# Fitting an antibody to an acidic helical surface

A protein that covers a carboxylate strips away some of its water and must offer something in return. The site considered here, on a DUF2018 family protein from Helicobacter, posed that problem repeatedly, because its helices carried glutamates and aspartates alongside nonpolar side chains. All structures and binding effects described below were computed, not measured.

Target sequence: MSIDEKVDDELALEMSLEEMAMEVIDMLGVALYFAGAKKPHIEKLIELYSSQMDKFYELLPEDAAYGRDEMIEIIKSLKNDYPQFFHS

Starting antibody Fv: VH: EVQLVESGGGLVQPGGSLRLSCAASGFTDSNYFMHWVRQAPGKGLEWVAYILQVLNLISYADSVKGRFTISADTSKNTAYLQMNSLRAEDTAVYYCAREHRRRWGGSYIDYWGQGTLVTVSS VL: DIQMTQSPSSLSASVGDRVTITCRASQSIYNRLAWYQQKPGKAPKLLIYSASSLQSGVPSRFSGSGSGTDFTLTISSLQPEDFATYYCQQHLRAPYTFGQGTKVEIK

In silico complex, binder last:
């Protein structure tokens, strides 16, 4: 066993998959905030994001891209469908 | 007031099935991990599964993989554990439990339901 | 999987005693260790998270220490309500394994 491989694995493992998932959820909240979401509604909008994403991809191929540009469009569609949760 | 209430436990024969429910109330959202943890009579705690619905992230303990299915219905604030091909060693009190994520303190379970008893016996 | 080994399995102590329970992880979990108290017929109750952080409402006689693989729960002066079973749990990553438990009994 290479000592560098074992030590590097332990040092690089500061966050687990589950901890990183929660950071992703927090960063989605930040993105919604700056998109104009009202603070008390951010948790609800995060919950709605997954169903909005399903709607966005409903008619697309299974291998359609999912990245920054698509996330922006999904957030825009949240604003359109739930304007009551955003500042005007 | 925050509450987790399990239901659906009972007596079932080996090879049978049961579906447990965990109704959550008083929480503002479902953006945290929901867990099932079990405890056989007179024994210790055993983590069973989690779900994070918003990211469709699911994990199971090896002892239940392929036999149990965790799911959630966010419209009802309810998580489920479908238990199939039950065995005597699945006899336990089943708790649902929820993580409370603090912004700076990591992810850990700090809220538990009262538990529901599943007995697998011929 | 990360194995959690708790020691001792049981102990007898008197009110006022200092009690120490240890928990060892099979690999580093950094500070991601929680301690729970469980009384018969009740759900577990969180005492300590992140190795040493005291949960709100838990008496200050409870403390946690350690990092990496070796962790300790200390009760500085045992009270009658502290007779219970104690579990450690790693909360770094799934499967979120528990120690086997330590039963603290009245002497």
């Amino acid at each position: 066993m290479s000592i560098d491989e074992k030590v590097d694995d332990e040092l690089a493992l500061e966050m687990s998959l589950e901890e990183m998932a929660m950071e992703v959820i927090d960063m989605l909240g930040v993105a919604l905030y700056f998109a104009g979401a009202k603070k008390p509604h951010i948790e609800k909008l995060i919950e709605l994001y997954s169903s909005q994403m399903d709607k966005f991809y409903e008619l697309l191929p299974e291998d359609a891209a999912y990245g920054r540009d698509e996330m922006i469009e999904i957030i825009k569609s949240l604003k359109n469908d739930y304007p009551q949760f955003f500042h005007s | 007031e925050v509450q987790l209430v399990e239901s659906g436990g009972g007596l079932v024969q080996p090879g049978g099935s049961l579906r447990l429910s965990c109704a959550a109330s008083g929480f503002t959202d479902s953006n945290y991990f929901m867990h099932w943890v079990r405890q056989a009579p007179g024994k210790g705690l055993e983590w069973v599964a989690y779900i994070l619905q918003v990211l469709n992230l699911i994990s199971y303990a090896d002892s239940v993989k392929g036999r149990f299915t965790i799911s959630a219905d966010t419209s009802k604030n309810t998580a489920y554990l479908q238990m199939n091909s039950l065995r005597a060693e699945d006899t336990a009190v089943y708790y649902c439990a929820r993580e409370h994520r603090r912004r700076w303190g990591g992810s850990y379970i700090d809220y538990w339901g009262q538990g529901t008893l599943v007995t697998v016996s011929s | 999987d990360i194995q959690m080994t708790q020691s001792p399995s049981s102990l007898s102590a008197s009110v006022g005693d200092r009690v120490t329970i240890t928990c060892r992880a099979s690999q580093s979990i950094y500070n991601r260790l929680a301690w729970y108290q469980q009384k018969p017929g009740k759900a577990p109750k969180l005492l300590i998270y992140s190795a040493s952080s005291l949960q709100s409402g838990v008496p200050s006689r409870f403390s946690g220490s350690g990092s990496g693989t070796d962790f300790t729960l200390t009760i500085s002066s045992l009270q009658p309500e502290d007779f219970a079973t104690y579990y450690c749990q790693q909360h770094l990553r799934a499967p979120y394994t528990f120690g086997q438990g330590t039963k603290v009994e009245i002497k």

HC and LC denote the antibody's heavy and light chains, and each chain is numbered sequentially. Every variant was made from the best design at that point, called the parent sequence.

## HC Asn31→Asp + LC Tyr30→Glu

HC Asn31 hydrogen-bonded to the backbone of target Glu43 and touched Ile46. LC Tyr30 hydrogen-bonded to the backbone of target Glu10 and lay against Leu13 and Glu14.

Next to the parent sequence, this variant was predicted to bind worse, and it was dropped. Both new side chains only grazed the target. Exchanging hydrogen-bond donors for carboxylates probably suited this acidic surface poorly, although neither substitution was tested alone.

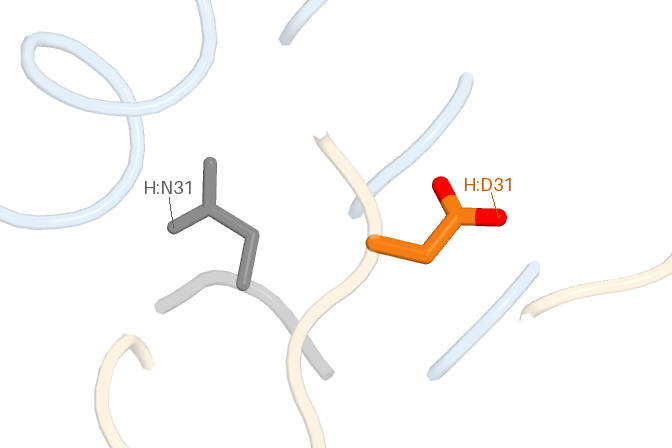
HC Asn31→Asp is shown with the old side chain (gray) overlaid on the new (orange); target residues, blue in other close-ups, are too distant to appear. These views use one predicted model apiece and draw its polar contacts as dashes; some don't hold up in repeat predictions, and the text doesn't count them.

## HC Asp29→Leu + HC Asn31→Leu

HC Asp29 sat against the similarly charged target Glu43, while HC Asn31 contacted that residue's backbone and Ile46.

The variant was no different from the parent sequence in predicted binding and was not kept. HC Leu29 had no lasting contact, and HC Leu31 rested on target Glu43 and Ile46. Relief of charge repulsion may have offset losses such as the asparagine's hydrogen bond.

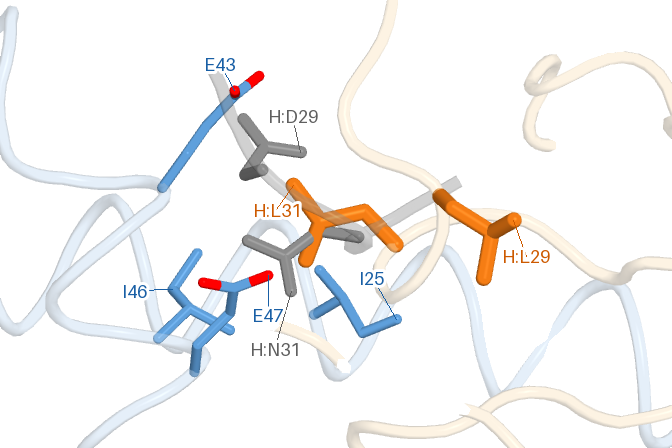
HC Asp29→Leu + HC Asn31→Leu are shown with target Ile25, Glu43, Ile46 and Glu47.

## HC Arg101→Tyr

HC Arg101, in CDR-H3, touched target Met22 and formed a salt bridge with Asp26.

With tyrosine there, binding was expected to stay about level, so the parent sequence stood. The ring contacted target Glu19 and Met22, the tyrosine hydrogen-bonded to Glu23, and HC Arg103 gained a salt bridge to that same glutamate. These interactions apparently balanced the lost one.

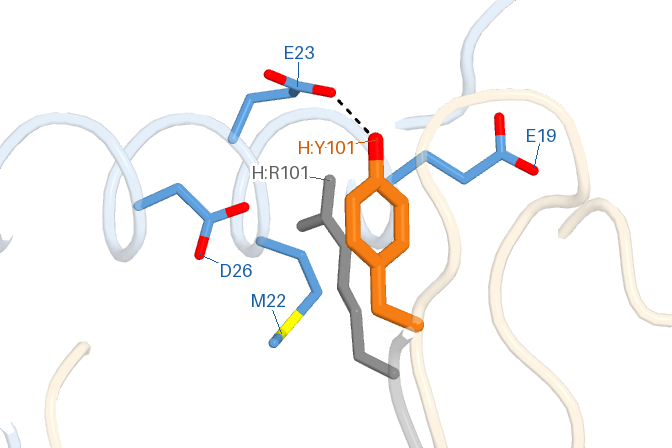
HC Arg101→Tyr is shown with target Glu19, Met22, Glu23 and Asp26.

## HC Thr28→Arg + HC Asn31→Leu + HC Arg101→Tyr + LC His91→Thr

HC Thr28 had no persistent contact, and LC His91 only brushed target Glu19. HC Asn31 contacted target Glu43 and Ile46, and HC Arg101 contacted target Met22 and Asp26.

Computed binding was stronger, and this variant became the parent sequence. HC Arg28 formed a salt bridge with target Glu47 and lay along Glu43 and Lys44, despite the lysine's positive charge. HC Leu31 covered target Glu43, Ile46 and Glu47, HC Tyr101 again hydrogen-bonded to target Glu23, and LC Thr91 stayed peripheral. The new salt bridge plausibly contributed, but the gain belonged to the combination.

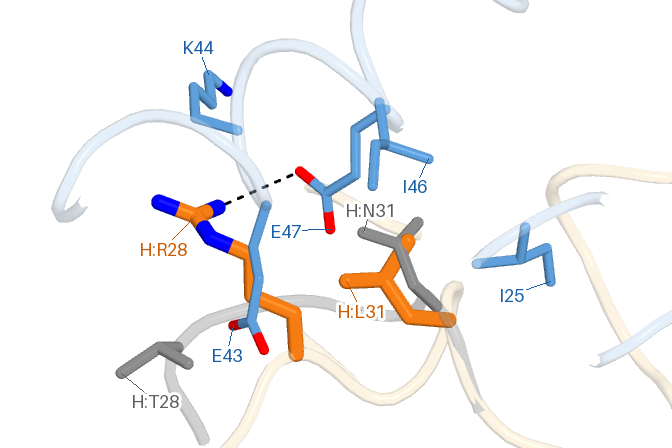
HC Thr28→Arg + HC Asn31→Leu are shown with target Ile25, Glu43, Lys44, Ile46 and Glu47.

## HC Ser30→Ile

HC Ser30, in CDR-H1, touched target Glu47 and hydrogen-bonded to it.

The antibody bearing isoleucine was modelled to engage the target less tightly, and it was discarded. HC Ile30 still touched target Glu47, but the hydrogen bond was gone, suggesting that this carboxylate preferred a small hydroxyl donor to a branched hydrocarbon.

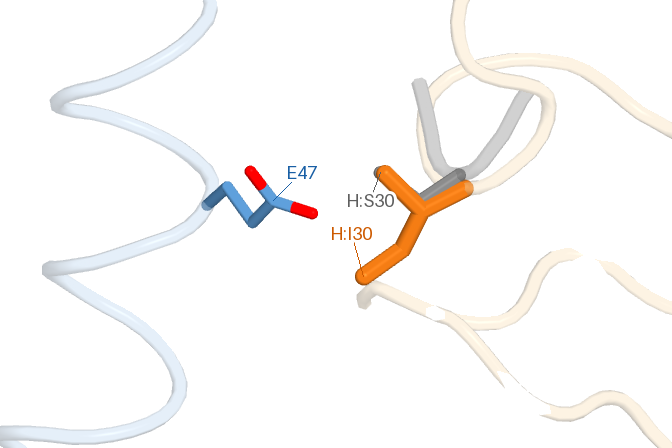
HC Ser30→Ile is shown with target Glu47.

## HC Asp29→Leu

In the current parent sequence, HC Asp29 no longer contacted the target consistently.

The variant was predicted to gain affinity and became the parent sequence. HC Leu29 also made no lasting contact, but CDR-H2 gained several: HC Val54 with target Ser50, HC Leu55 with target Val24, and a hydrogen bond from HC Asn56 to target Asp54. The effect seemed indirect, perhaps through loop positioning or reduced negative charge. It may also have depended on background, since the earlier pairing with HC Asn31→Leu had been neutral.

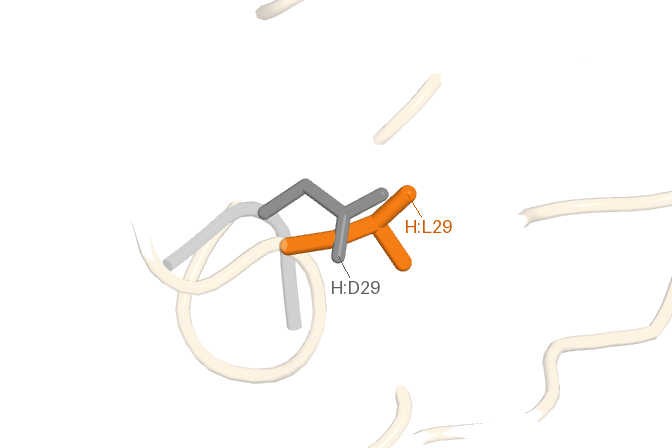
HC Asp29→Leu is shown, with no target residue near enough to draw.

## HC Arg28→Thr + HC Asn56→Ser + HC Tyr101→Arg + HC Trp104→Ile

HC Arg28 formed a salt bridge with target Glu47, while HC Asn56 and HC Tyr101 hydrogen-bonded to target Asp54 and Glu23, respectively. HC Trp104 skimmed target Leu13.

Compared with the parent sequence, this variant was predicted to bind far worse and was rejected. HC Thr28 hydrogen-bonded to target Glu43 and HC Arg101 returned to target Asp26, but HC Ser56 and HC Ile104 found no stable partner. Giving up polar interactions across the heavy-chain loops probably outweighed the replacements.

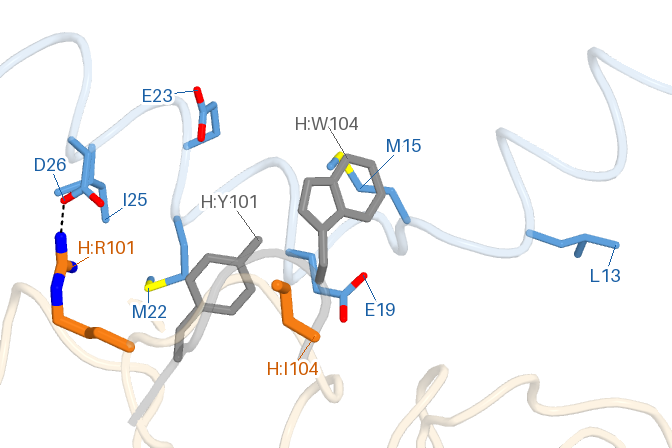
HC Tyr101→Arg + HC Trp104→Ile are shown with target residues including Leu13, Glu19, Met22, Glu23 and Asp26.

## HC Leu31→Phe + HC Phe33→Arg + HC Leu55→Tyr + HC Tyr101→Asn

HC Leu31 touched target Glu43, Ile46 and Glu47, and HC Phe33 touched target Glu18, Ala21 and Met22. HC Leu55 met target Ala21, Val24 and Ile25, while HC Tyr101 engaged target Glu19, Met22 and Glu23.

The variant was computed to be a far weaker binder and was set aside. It could not be placed reliably on the target, so its contacts were unknown. Introducing charge and bulk against nonpolar residues may have disrupted the fit.

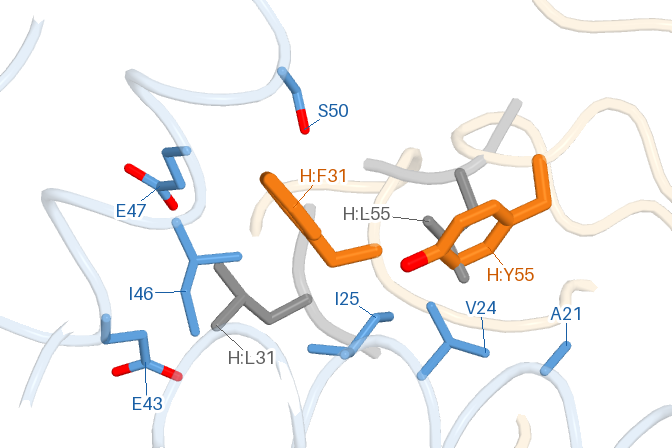
HC Leu31→Phe + HC Leu55→Tyr are shown with target residues including Ala21, Val24, Ile25, Glu43 and Ile46.

## HC Asn56→Tyr + HC Tyr101→Met + LC Arg32→Val + LC Leu92→Met

HC Asn56 and HC Tyr101 hydrogen-bonded to target Asp54 and Glu23. LC Arg32 formed a salt bridge with target Glu19 and bonded to the Glu14 backbone, while the LC Leu92 backbone bonded to target Ser16.

Predicted binding was far weaker than that of the parent sequence, which was retained. HC Tyr56 hydrogen-bonded to target Ser50 and touched Met53 and Asp54, but both methionines made only marginal contact and LC Val32 had no steady partner. The lost interactions with target Glu19 and Glu23 were a likely cost.

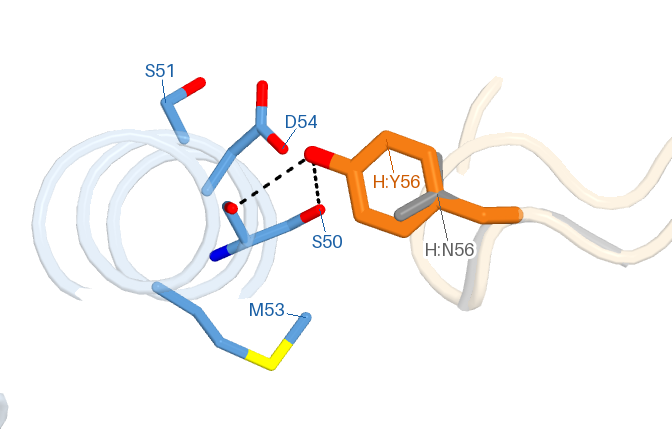
HC Asn56→Tyr is shown with target Ser50, Ser51, Met53 and Asp54.

## HC Leu57→Gly + HC Tyr101→Asp

HC Leu57 scarcely reached target Ala21, whereas HC Tyr101 lay on target Glu19 and Met22 and bonded to Glu23.

Binding was expected to decrease sharply, and the variant was dropped. HC Gly57 had no lasting contact, and HC Asp101 only grazed target Met22. Replacing an aromatic ring with a carboxylate among glutamates was probably unfavorable, though glycine may also have loosened CDR-H2.

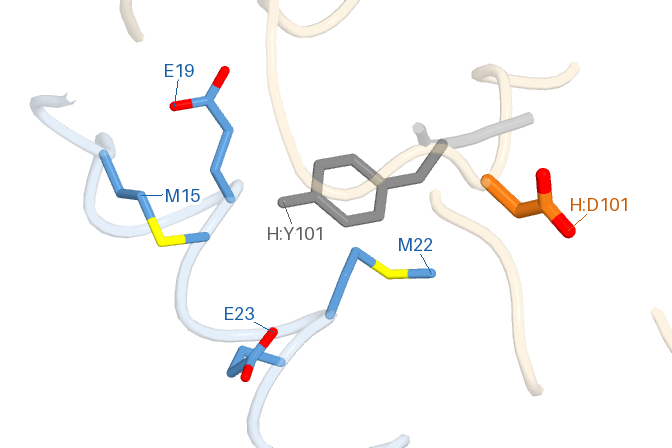
HC Tyr101→Asp is shown with target Met15, Glu19, Met22 and Glu23.

## HC Tyr32→His

HC Tyr32 had touched target Met22 in the starting design but now lacked a consistent partner.

The antibody bearing histidine was predicted to engage the target about as tightly as the parent sequence, which stayed in place. HC His32 likewise made no stable contact, suggesting that this position contributed little directly.

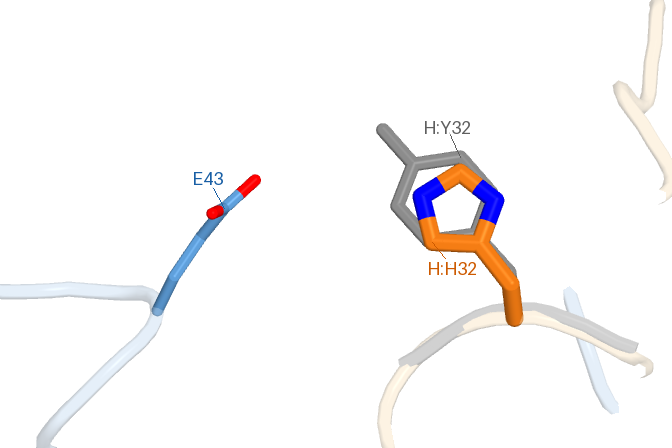
HC Tyr32→His is shown with target Glu43.

## HC Ser30→Ala + HC Leu52→Pro + LC Arg32→Lys + LC Ala94→Ser

HC Ser30 hydrogen-bonded to target Glu47, and HC Leu52 rested against target Ile25. LC Arg32 held target Glu19 and the Glu14 backbone, while LC Ala94 brushed target Glu18.

The variant was predicted to lose much affinity and was rejected. No dependable bound structure emerged to explain why. Alanine removed a hydrogen-bonding hydroxyl, and proline might have distorted CDR-H2, but the individual effects could not be separated.

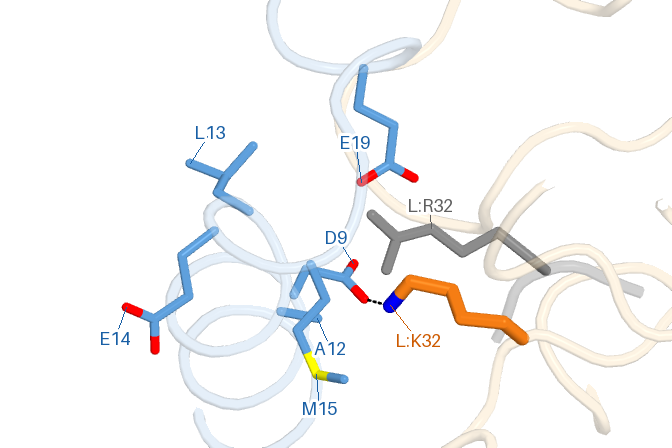
LC Arg32→Lys is shown with target residues including Asp9, Glu14 and Glu19.

## HC Trp104→Pro + HC Ser107→Leu

Both CDR-H3 residues made only glancing contact, HC Trp104 with target Leu13 and HC Ser107 with target Glu19.

Next to the parent sequence, this variant was predicted to bind better, and both substitutions were carried forward. HC Leu107 lay against target Glu18 and Glu19, while HC Pro104 had no persistent contact. Leucine may have covered the glutamates' methylene groups, and proline may have restrained the loop. Neither was tested alone.

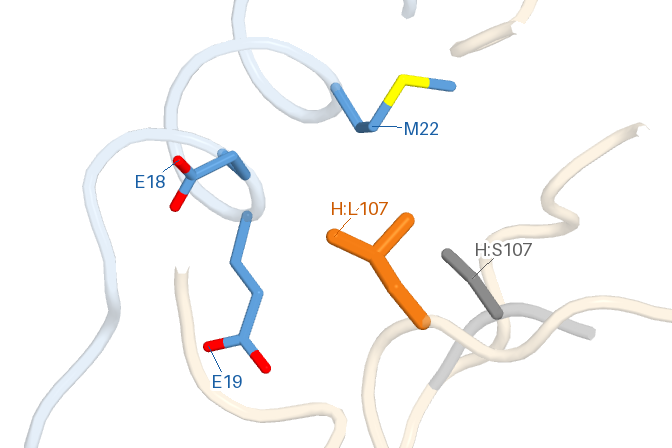
HC Ser107→Leu is shown with target Glu18, Glu19 and Met22.

## HC Tyr101→Arg

HC Tyr101 now lay across target Glu19, Met22 and Glu23, hydrogen-bonding to the last.

This variant was modelled as a weaker binder and was not kept. HC Arg101 touched target Met22 and formed salt bridges with Glu23 and Asp26, but HC Arg103 lost its own bridges to those residues. The arginines appeared to compete for partners. HC Arg103 had no such bridges in the starting design, which could explain why arginine and tyrosine were comparable there.

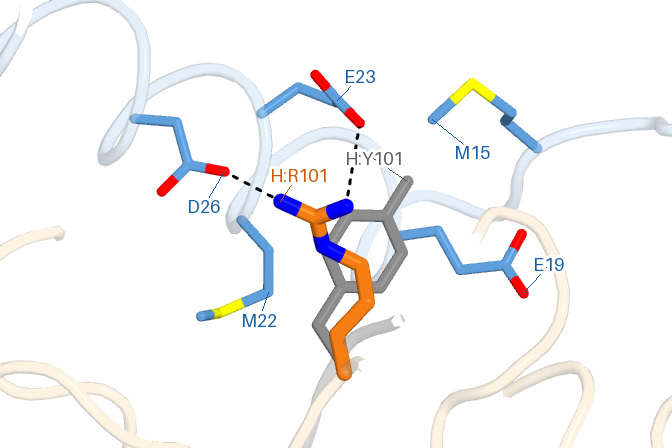
HC Tyr101→Arg is shown with target Met15, Glu19, Met22, Glu23 and Asp26.

## LC Arg93→His

LC Arg93, in CDR-L3, only skirted target Ser16 and Glu18.

Computed binding was on par with that of the parent sequence, which was retained. LC His93 made the same faint contacts, so the arginine's charge apparently added little.

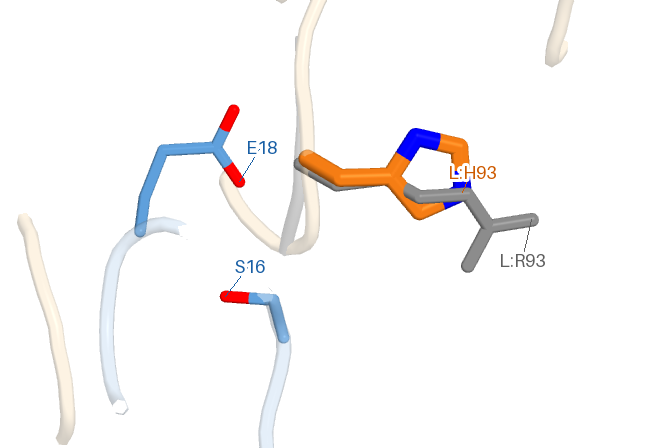
LC Arg93→His is shown with target Ser16 and Glu18.

## LC Arg93→Lys

This substitution preserved the positive charge of LC Arg93, which lightly touched target Ser16 and Glu18.

The variant was predicted to keep roughly the affinity of the parent sequence and was not adopted. LC Lys93 remained just as peripheral, consistent with a tolerant position at the edge of the interface.

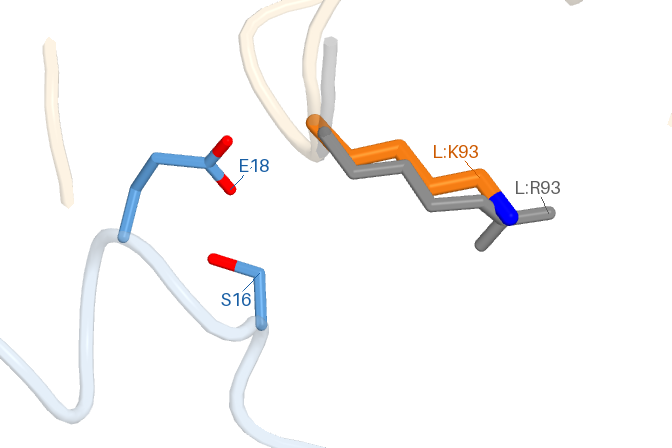
LC Arg93→Lys is shown with target Ser16 and Glu18.

## The resulting design

The best design carried HC Thr28→Arg + HC Asp29→Leu + HC Asn31→Leu + HC Arg101→Tyr + HC Trp104→Pro + HC Ser107→Leu + LC His91→Thr. It was predicted to bind far better than the starting antibody, with a confidently modelled interface.

Final sequence: VH: EVQLVESGGGLVQPGGSLRLSCAASGFRLSLYFMHWVRQAPGKGLEWVAYILQVLNLISYADSVKGRFTISADTSKNTAYLQMNSLRAEDTAVYYCAREHYRRPGGLYIDYWGQGTLVTVSS VL: DIQMTQSPSSLSASVGDRVTITCRASQSIYNRLAWYQQKPGKAPKLLIYSASSLQSGVPSRFSGSGSGTDFTLTISSLQPEDFATYYCQQTLRAPYTFGQGTKVEIK

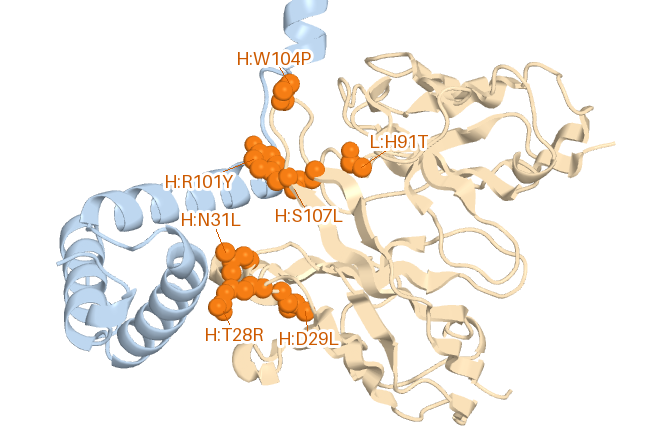
The final complex is shown with the target pale blue, the antibody pale orange and the substituted side chains as orange spheres.

## What the target favored

The predictions favored nonpolar side chains over the target's Ala21, Met22, Val24 and Ile25, supplied by HC Phe33, Leu52, Val54 and Leu55. Around them, target carboxylates met positive charges or hydrogen-bond donors: HC Arg28 and Ser30 for Glu47, HC Tyr50 for Glu18, HC Asn56 for Asp54, HC Arg103 for Glu23 and Asp26, and LC Arg32 for Glu19.

Single substitutions supported a small hydroxyl at HC 30, leucine over aspartate at HC 29, and tyrosine at HC 101 once HC Arg103 held the nearby acids. HC Arg28, Leu31, Pro104 and Leu107 and LC Thr91 were supported only in combinations, while HC 32 and LC 93 tolerated the substitutions tried.

The predictions disfavored variants that added carboxylates facing this acidic surface, removed its polar partners, or placed charge, bulk or proline at the nonpolar center, although much of that evidence came from grouped substitutions. Positive charge appeared most useful where it reached a carboxylate that no other arginine already held.